# Mutations in a nanobody designed against a DUF4864 domain-containing protein

Target, a DUF4864 domain-containing protein from Alphaproteobacteria: MPSPRSLFLLFVLVFGQALPAAAQDNAPKADKSGIVKVIQGQLAAFQADRAADAFSYASPGIQAMFGTPDRFMEMVRGGYMPVYRPREVQFLDLVVEGGRLAQRVLLVGPDGLPVVAWYFMEKQADGAWRIDGVELRGSEDRTT

Starting nanobody (both chains are numbered sequentially): EVQLVESGGGLVQAGGSLRLSCVASGINSSLKFMAWYRQPPGNERDWVATIIGRFTNYADSVKGRFTVSRDNAKNTLYLQMNSLEPEDTATYYCWDNLKKIWGQGTLVTVSS

Computed backbone of the complex, before any changes:
Amino acid sequence: MPSPRSLFLLFVLVFGQALPAAAQDNAPKADKSGIVKVIQGQLAAFQADRAADAFSYASPGIQAMFGTPDRFMEMVRGGYMPVYRPREVQFLDLVVEGGRLAQRVLLVGPDGLPVVAWYFMEKQADGAWRIDGVELRGSEDRTT
Amino acid sequence: EVQLVESGGGLVQAGGSLRLSCVASGINSSLKFMAWYRQPPGNERDWVATIIGRFTNYADSVKGRFTVSRDNAKNTLYLQMNSLEPEDTATYYCWDNLKKIWGQGTLVTVSS
Repeated sequence: MPSPRSLFLLFVLVFGQALPAAAQDNAPKADKSGIVKVIQGQLAAFQADRAADAFSYASPGIQAMFGTPDRFMEMVRGGYMPVYRPREVQFLDLVVEGGRLAQRVLLVGPDGLPVVAWYFMEKQADGAWRIDGVELRGSEDRTT
Repeated sequence: EVQLVESGGGLVQAGGSLRLSCVASGINSSLKFMAWYRQPPGNERDWVATIIGRFTNYADSVKGRFTVSRDNAKNTLYLQMNSLEPEDTATYYCWDNLKKIWGQGTLVTVSS
């Protein structure tokens, strides 16, 4: 003799309700984790010399400026050696400069000199992050 | 705030040359990652050339005819355009990729 007291619907979580806006007040921290993964992915692709993979992390605007993964790699080897072959990588703060979101990263390249790379990030329509430019700061004039 | 002002456009005969200038003004106008774009009449804005440090890259349609360069002491970006063709007729814009700033544009008209 079955006695279904309250098992019709079970279940589920009505916790599918929208999260409160206050729970999203930490968006910069959540954005940092996703941004760091993107930058780490590109750094790993450079280390493995996977040109197409490294290129795929760049924003569409950057991709248009270089046209091909090979031209992109040429630029990185020629002007961004600490990004191409870092000996040390330390993620610093995520900041806003001039209305643009930037992840700062301490890099030490093969010459042993530290620089701070400013990774300007672009959020895509699907929510993914892409790298929309990198500025090295603290470099001496001759290392440009 | 940074501003970009292009100049040097005008009317030129096919086969001729022009040099465009883009002067950056304002605090922190370092010209580290710059580009030239052009917008032909009635068309979308197309990428022309990029300069980052000593690295340069060009659209196939202008390679060998156009040269991008920079004078950091004058905060000025240049586009030297040689062997101009009627298809080069457009408004030319400089672009600061790191600051996301366009210049106002300078019109180049190449007559046949």

All structures and binding outcomes here are predicted by computation, and none comes from an experiment.

(1) F55I, in the binder's CDR2, has a strongly negative predicted effect. In the starting design, F55 rests against the target's helical residues F66, R71, E74 and M75. The mutant cannot be placed on the target with confidence, so its contacts are unknown. A shorter, branched side chain probably cannot cover the same surface as the flat ring.

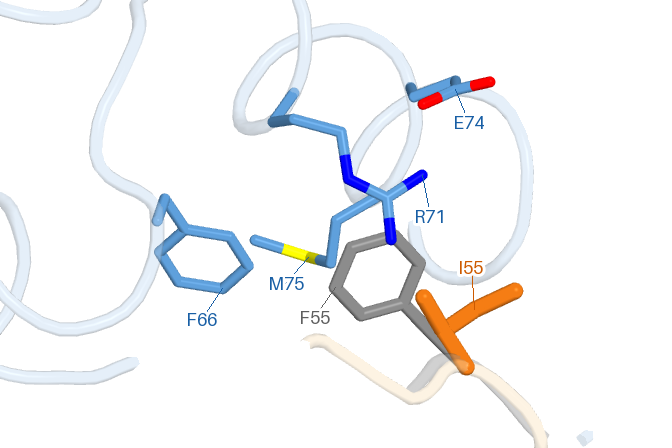
F55I overlaid on the earlier pose, with the old side chain in gray, the new one in orange and target residues F66, R71, E74 and M75 in blue. Here and below, any dashes link polar atoms that lie close in one sampled model; the text goes by what most predictions agree on, which may be fewer bonds.

(2) L98D, in CDR3, gives a much poorer predicted binder. L98 lies against target F120, G133 and E135, and its backbone hydrogen-bonds to target R100. No reliable complex emerges with aspartate, which plausibly both sacrifices nonpolar contact and brings a negative charge close to that of E135.

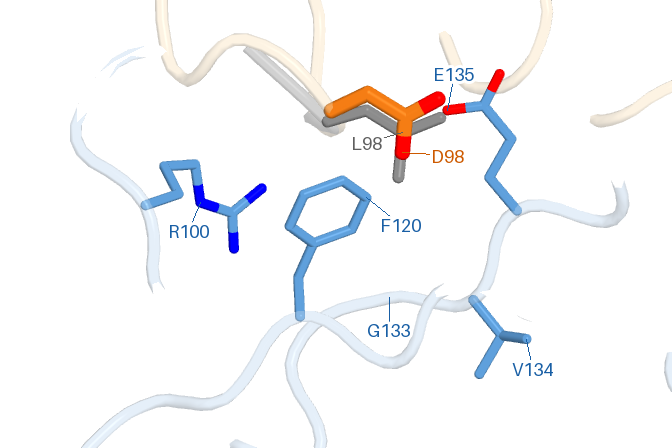
L98D overlaid on the earlier pose, with target R100, F120, G133 and E135.

(3) G53R, in CDR2, leaves predicted binding about unchanged. The glycine has no consistent partner, whereas arginine touches target G79 and hydrogen-bonds to its backbone. These added contacts bring no evident benefit, and the starting sequence remains the best design so far.

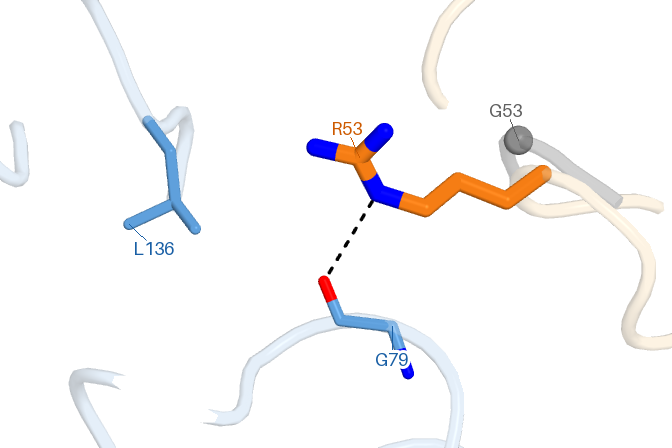
G53R with target G79 and L136.

(4) With F33N, in CDR1, the nanobody is far less likely to bind, by the model. F33 meets a hydrophobic patch formed by target I62, M65 and F66. The mutant has no dependable placement, which suggests that a small polar amide is a poor match for this patch.

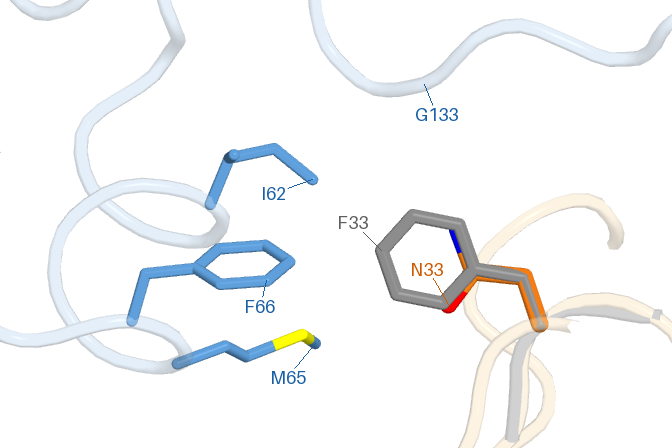
F33N overlaid on the earlier pose, with target I62, M65 and F66.

(5) The CDR1 mutant A35H is a far poorer predicted binder. A35 makes no steady contact with the target, and the mutant's binding mode is uncertain, so contacts do not explain the result. There may simply be too little room for a histidine ring.

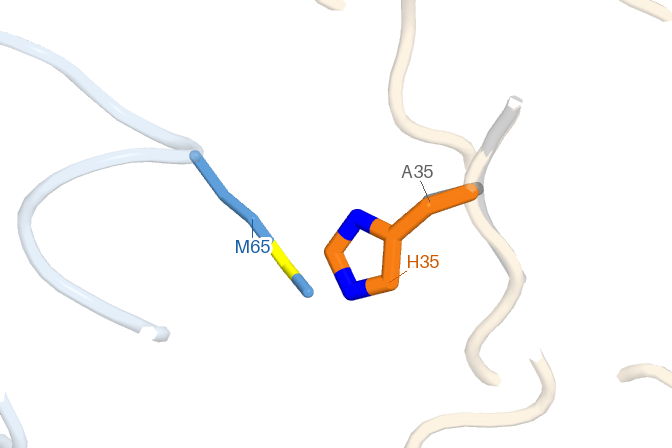
A35H overlaid on the earlier pose, with target M65.

(6) F33G in CDR1 is combined with T50Q, F55Y and N57D in CDR2, and the predicted effect is strongly negative. Beforehand, the two phenylalanines cover the target's helical patch, T50 grazes target M65, and N57 hydrogen-bonds to target R71 and the backbone of M65 and F66. The mutant yields no trustworthy complex. Removing the side chain at binder position 33 is a plausible cause, but the four effects cannot be separated.

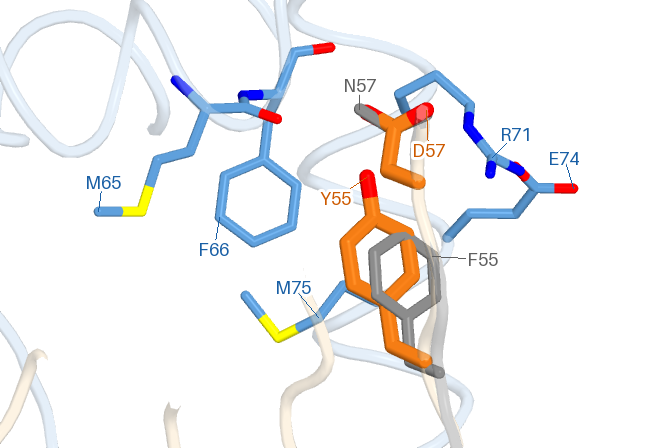
F55Y and N57D overlaid on the earlier pose, with target M65, F66, R71, E74 and M75.

(7) L98W, in CDR3, gives a better predicted binder. Tryptophan keeps leucine's contacts with target F120, G133 and E135 and the backbone hydrogen bond to target R100, and also reaches V134. Its broad ring probably covers these strands more fully. Elsewhere, binder T50 settles against target M65 and hydrogen-bonds to its backbone, while three binder contacts lapse: K32 packing with target E135, I52 packing with target M75, and the N97 backbone bond to target R100. L98W is carried forward.

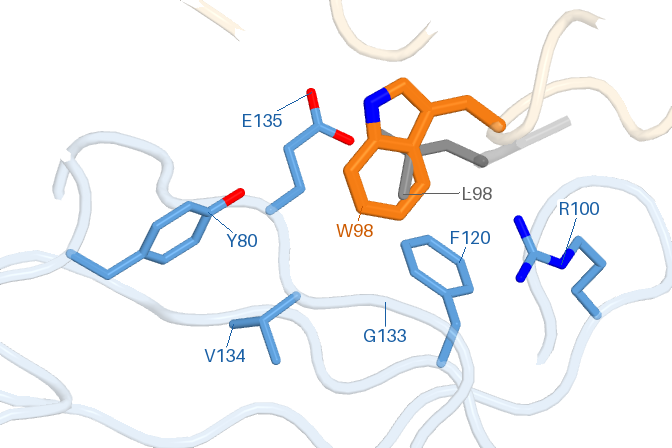
L98W with target R100, F120, G133, V134 and E135.

(8) F33L in CDR1, I52V and G53K in CDR2, and N97H in CDR3 together have a positive predicted effect. The two smaller hydrophobic residues touch less of the target: L33 keeps M65 but loses I62 and F66, and V52 keeps F66 but loses Y80. However, K53 now lies against target G79 and Y80, and binder T50 picks up F66. H97 retains asparagine's contact with target M65 and its bond to the D132 backbone, adding contact with I62 and a hydrogen bond to the D132 side chain. The gains appear to outweigh the losses, though no single mutation can be credited. All four join L98W in the best design so far.

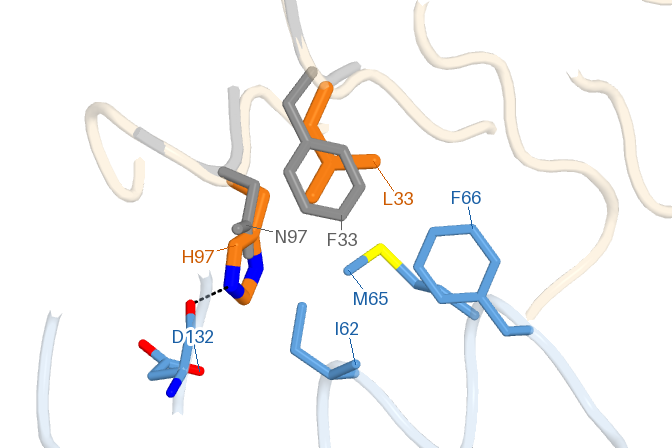
N97H and F33L with target I62, M65, F66 and D132.

(9) For N57E, in CDR2, the predicted effect is roughly neutral. At this stage N57 touches target F66 and hydrogen-bonds to its backbone and to R71. Glutamate instead lies against R71 and forms a salt bridge with it. Binder W47 gains a bond to the target M65 backbone and binder W98 meets target R100, while binder F55 loses R71. These exchanges seem to cancel, and N57E is not kept.

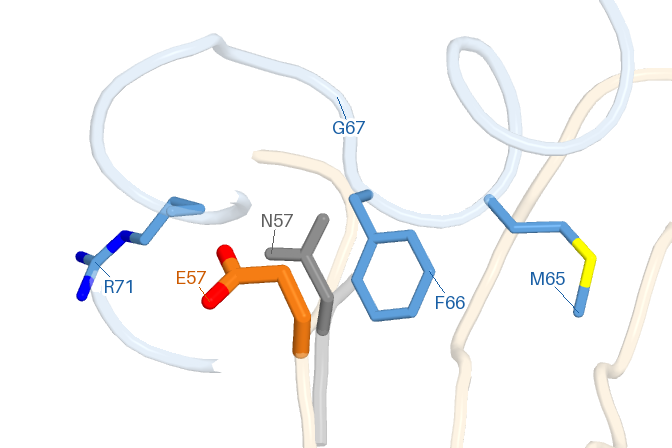
N57E with target M65, F66, G67 and R71.

(10) N57G, at the same CDR2 position, makes the nanobody more likely to bind, by the model. Glycine gives up asparagine's hydrogen bonds and only brushes target R71, and the binder shifts on the target. Its framework residue W47 now touches R71 and bonds to the target M65 backbone, and its V52 reaches target M75, although its W98 loses target E135. Removing the side chain may let neighbouring residues fit more closely against the helices. This mutant becomes the best design so far.

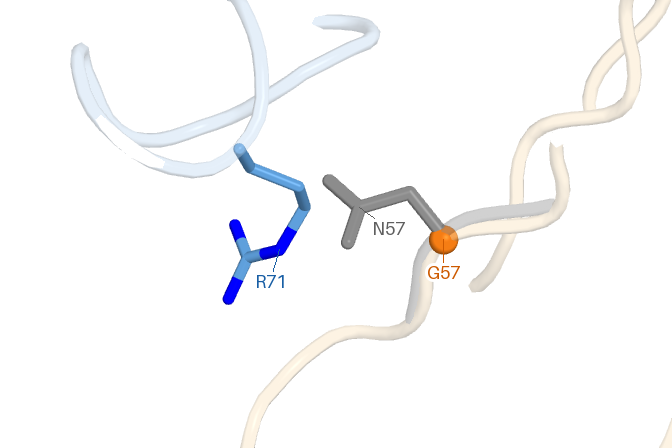
N57G with target R71, the earlier binder overlaid on the new pose.

(11) G57S, again in CDR2, gives a poorer predicted binder. Serine, like glycine, makes only marginal contact with target R71, and binder W98 gains contact with target R100, so the contacts do not account for the decline. The shifted arrangement may favor glycine's small size or backbone freedom. G57 stays.

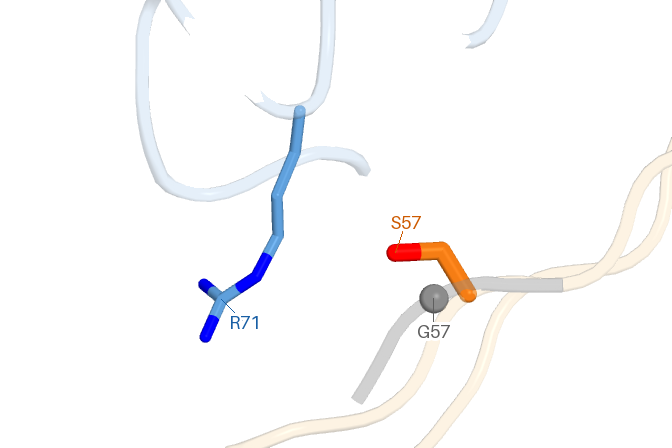
G57S with target R71.

(12) The predicted effect of K100P, in CDR3, is strongly negative. Binder K100 forms a salt bridge with target D132, whereas proline makes no lasting contact, and the binder changes position. Both the lost charge pair and proline's constraint on the loop could contribute.

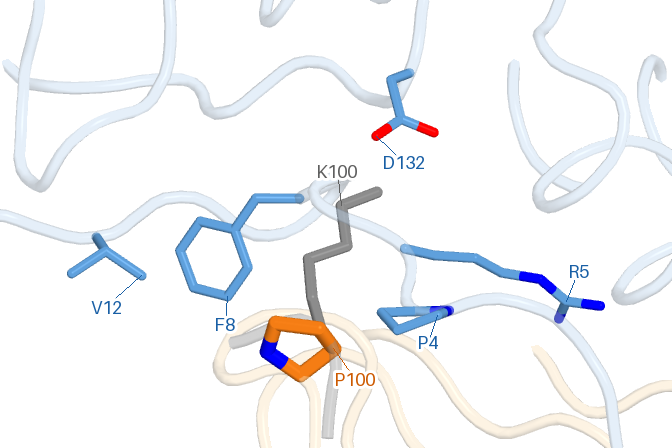
K100P with target R5, F8, V12 and D132.

(13) With H97F, in CDR3, the design is less likely to bind, by the model. Phenylalanine still touches target I62, M65 and D132, and binder W98 regains target E135, but both of histidine's hydrogen bonds to D132 disappear. This suggests that the position benefits from polar atoms that a purely hydrocarbon ring cannot supply. H97 is retained.

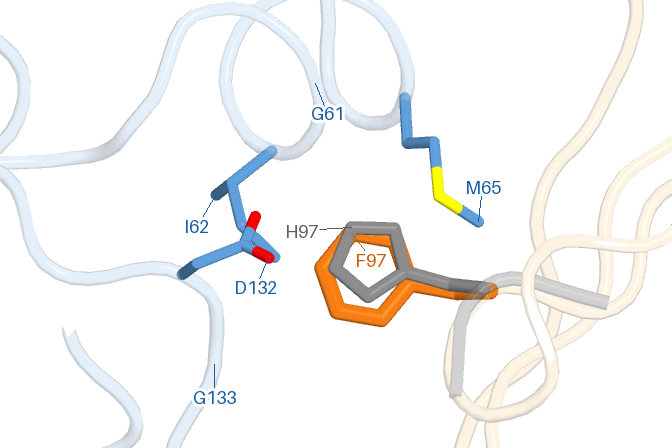
H97F with target I62, M65 and D132.

(14) The CDR1 mutant L33P is a much poorer predicted binder. Leucine sits against target M65, which proline scarcely reaches. The binder moves, losing the salt bridge from its K32 to target E135 and the contact of its W98 with target V134. New contacts from binder K53, H97 and K100 to target G79, G61 and E122, respectively, do not compensate. Proline probably distorts the local backbone as well as covering less of the hydrophobic patch.

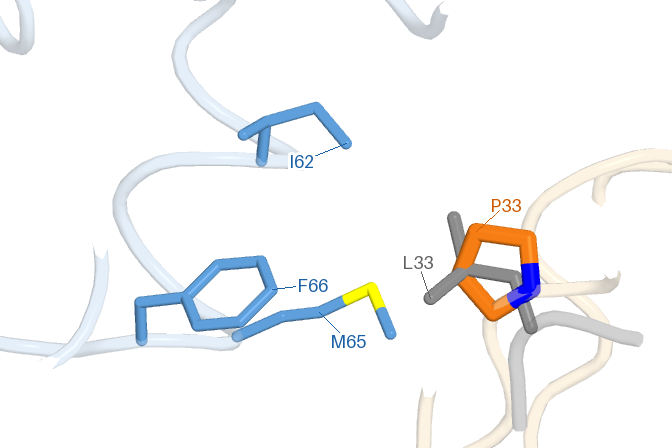
L33P with target I62, M65 and F66.

(15) A35M in CDR1, T50L and F55I in CDR2, and W98K in CDR3 together make binding far less likely, by the model. In the best design so far, A35 touches target M65, T50 meets M65 and F66 and bonds to the M65 backbone, and the rings of F55 and W98 cover the helices and strands, respectively. The mutant cannot be positioned reliably. F55I was already very unfavorable alone in the starting design, and crowding near M65 or the loss of the tryptophan ring may add to its cost.

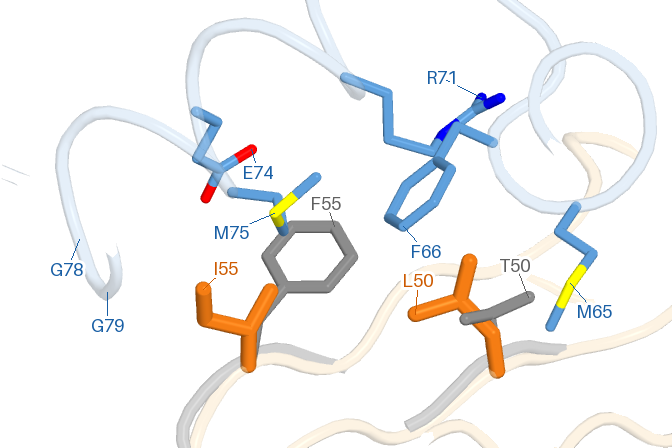
F55I and T50L overlaid on the earlier pose, with target M65, F66, R71, E74 and M75.

(16) Combining A35G in CDR1, V52I and K53E in CDR2, and K100R in CDR3 has a strongly negative predicted effect. Before mutation, A35 contacts target M65, V52 contacts F66 and M75, K53 contacts G79 and Y80, and K100 pairs with D132. The modelled complex is too uncertain to show what replaces these interactions. V52I restores the starting residue and K100R preserves the charge, so the lost methyl group at 35 and the charge reversal at 53 are plausible causes, but neither is tested alone.

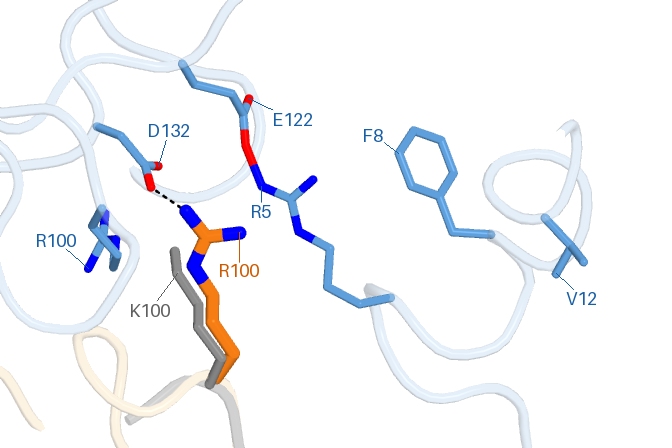
K100R with target F8, R100, E122 and D132.

The best design overall is mutant 10, which carries F33L, I52V, G53K, N57G, N97H and L98W. It is a far better predicted binder than the starting nanobody, and its interface is modelled with confidence.

Final sequence: EVQLVESGGGLVQAGGSLRLSCVASGINSSLKLMAWYRQPPGNERDWVATIVKRFTGYADSVKGRFTVSRDNAKNTLYLQMNSLEPEDTATYYCWDHWKKIWGQGTLVTVSS

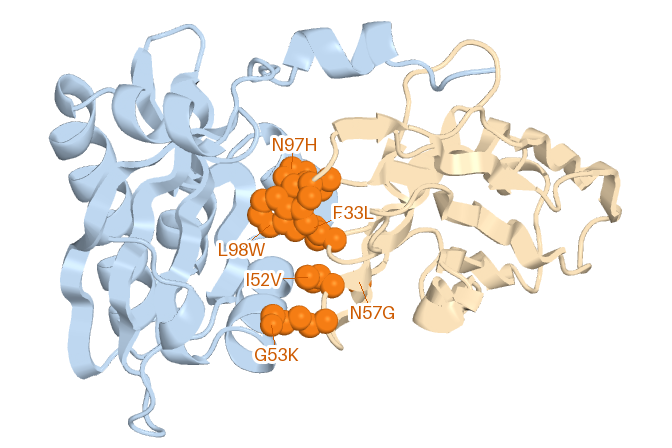
The final complex, with the target in pale blue, the binder in pale orange and the side chains that differ from the start as orange spheres.

Against this target, the predictions favor hydrophobic coverage of two surfaces. On the helices around target M65, F66 and M75, they favor phenylalanine at binder position 55 and a sizeable nonpolar residue, leucine or phenylalanine, at 33, supported by binder A35, W47, T50, V52 and W95. On the strands bearing target F120, G133 and V134, they prefer tryptophan to leucine at binder position 98.

The favored polar contacts centre on target D132, which takes hydrogen bonds from binder H97 and a salt bridge from binder K100. The final model also pairs binder K32 with target E135 and binder D60 with target R71, though neither binder position is varied. At binder position 57, glycine is preferred even to side chains that make more direct contacts.

The predictions argue against isoleucine at binder position 55, asparagine or proline at 33, a residue as bulky as histidine at 35, aspartate at 98, and replacements at 97 or 100 that give up the polar contacts with target D132.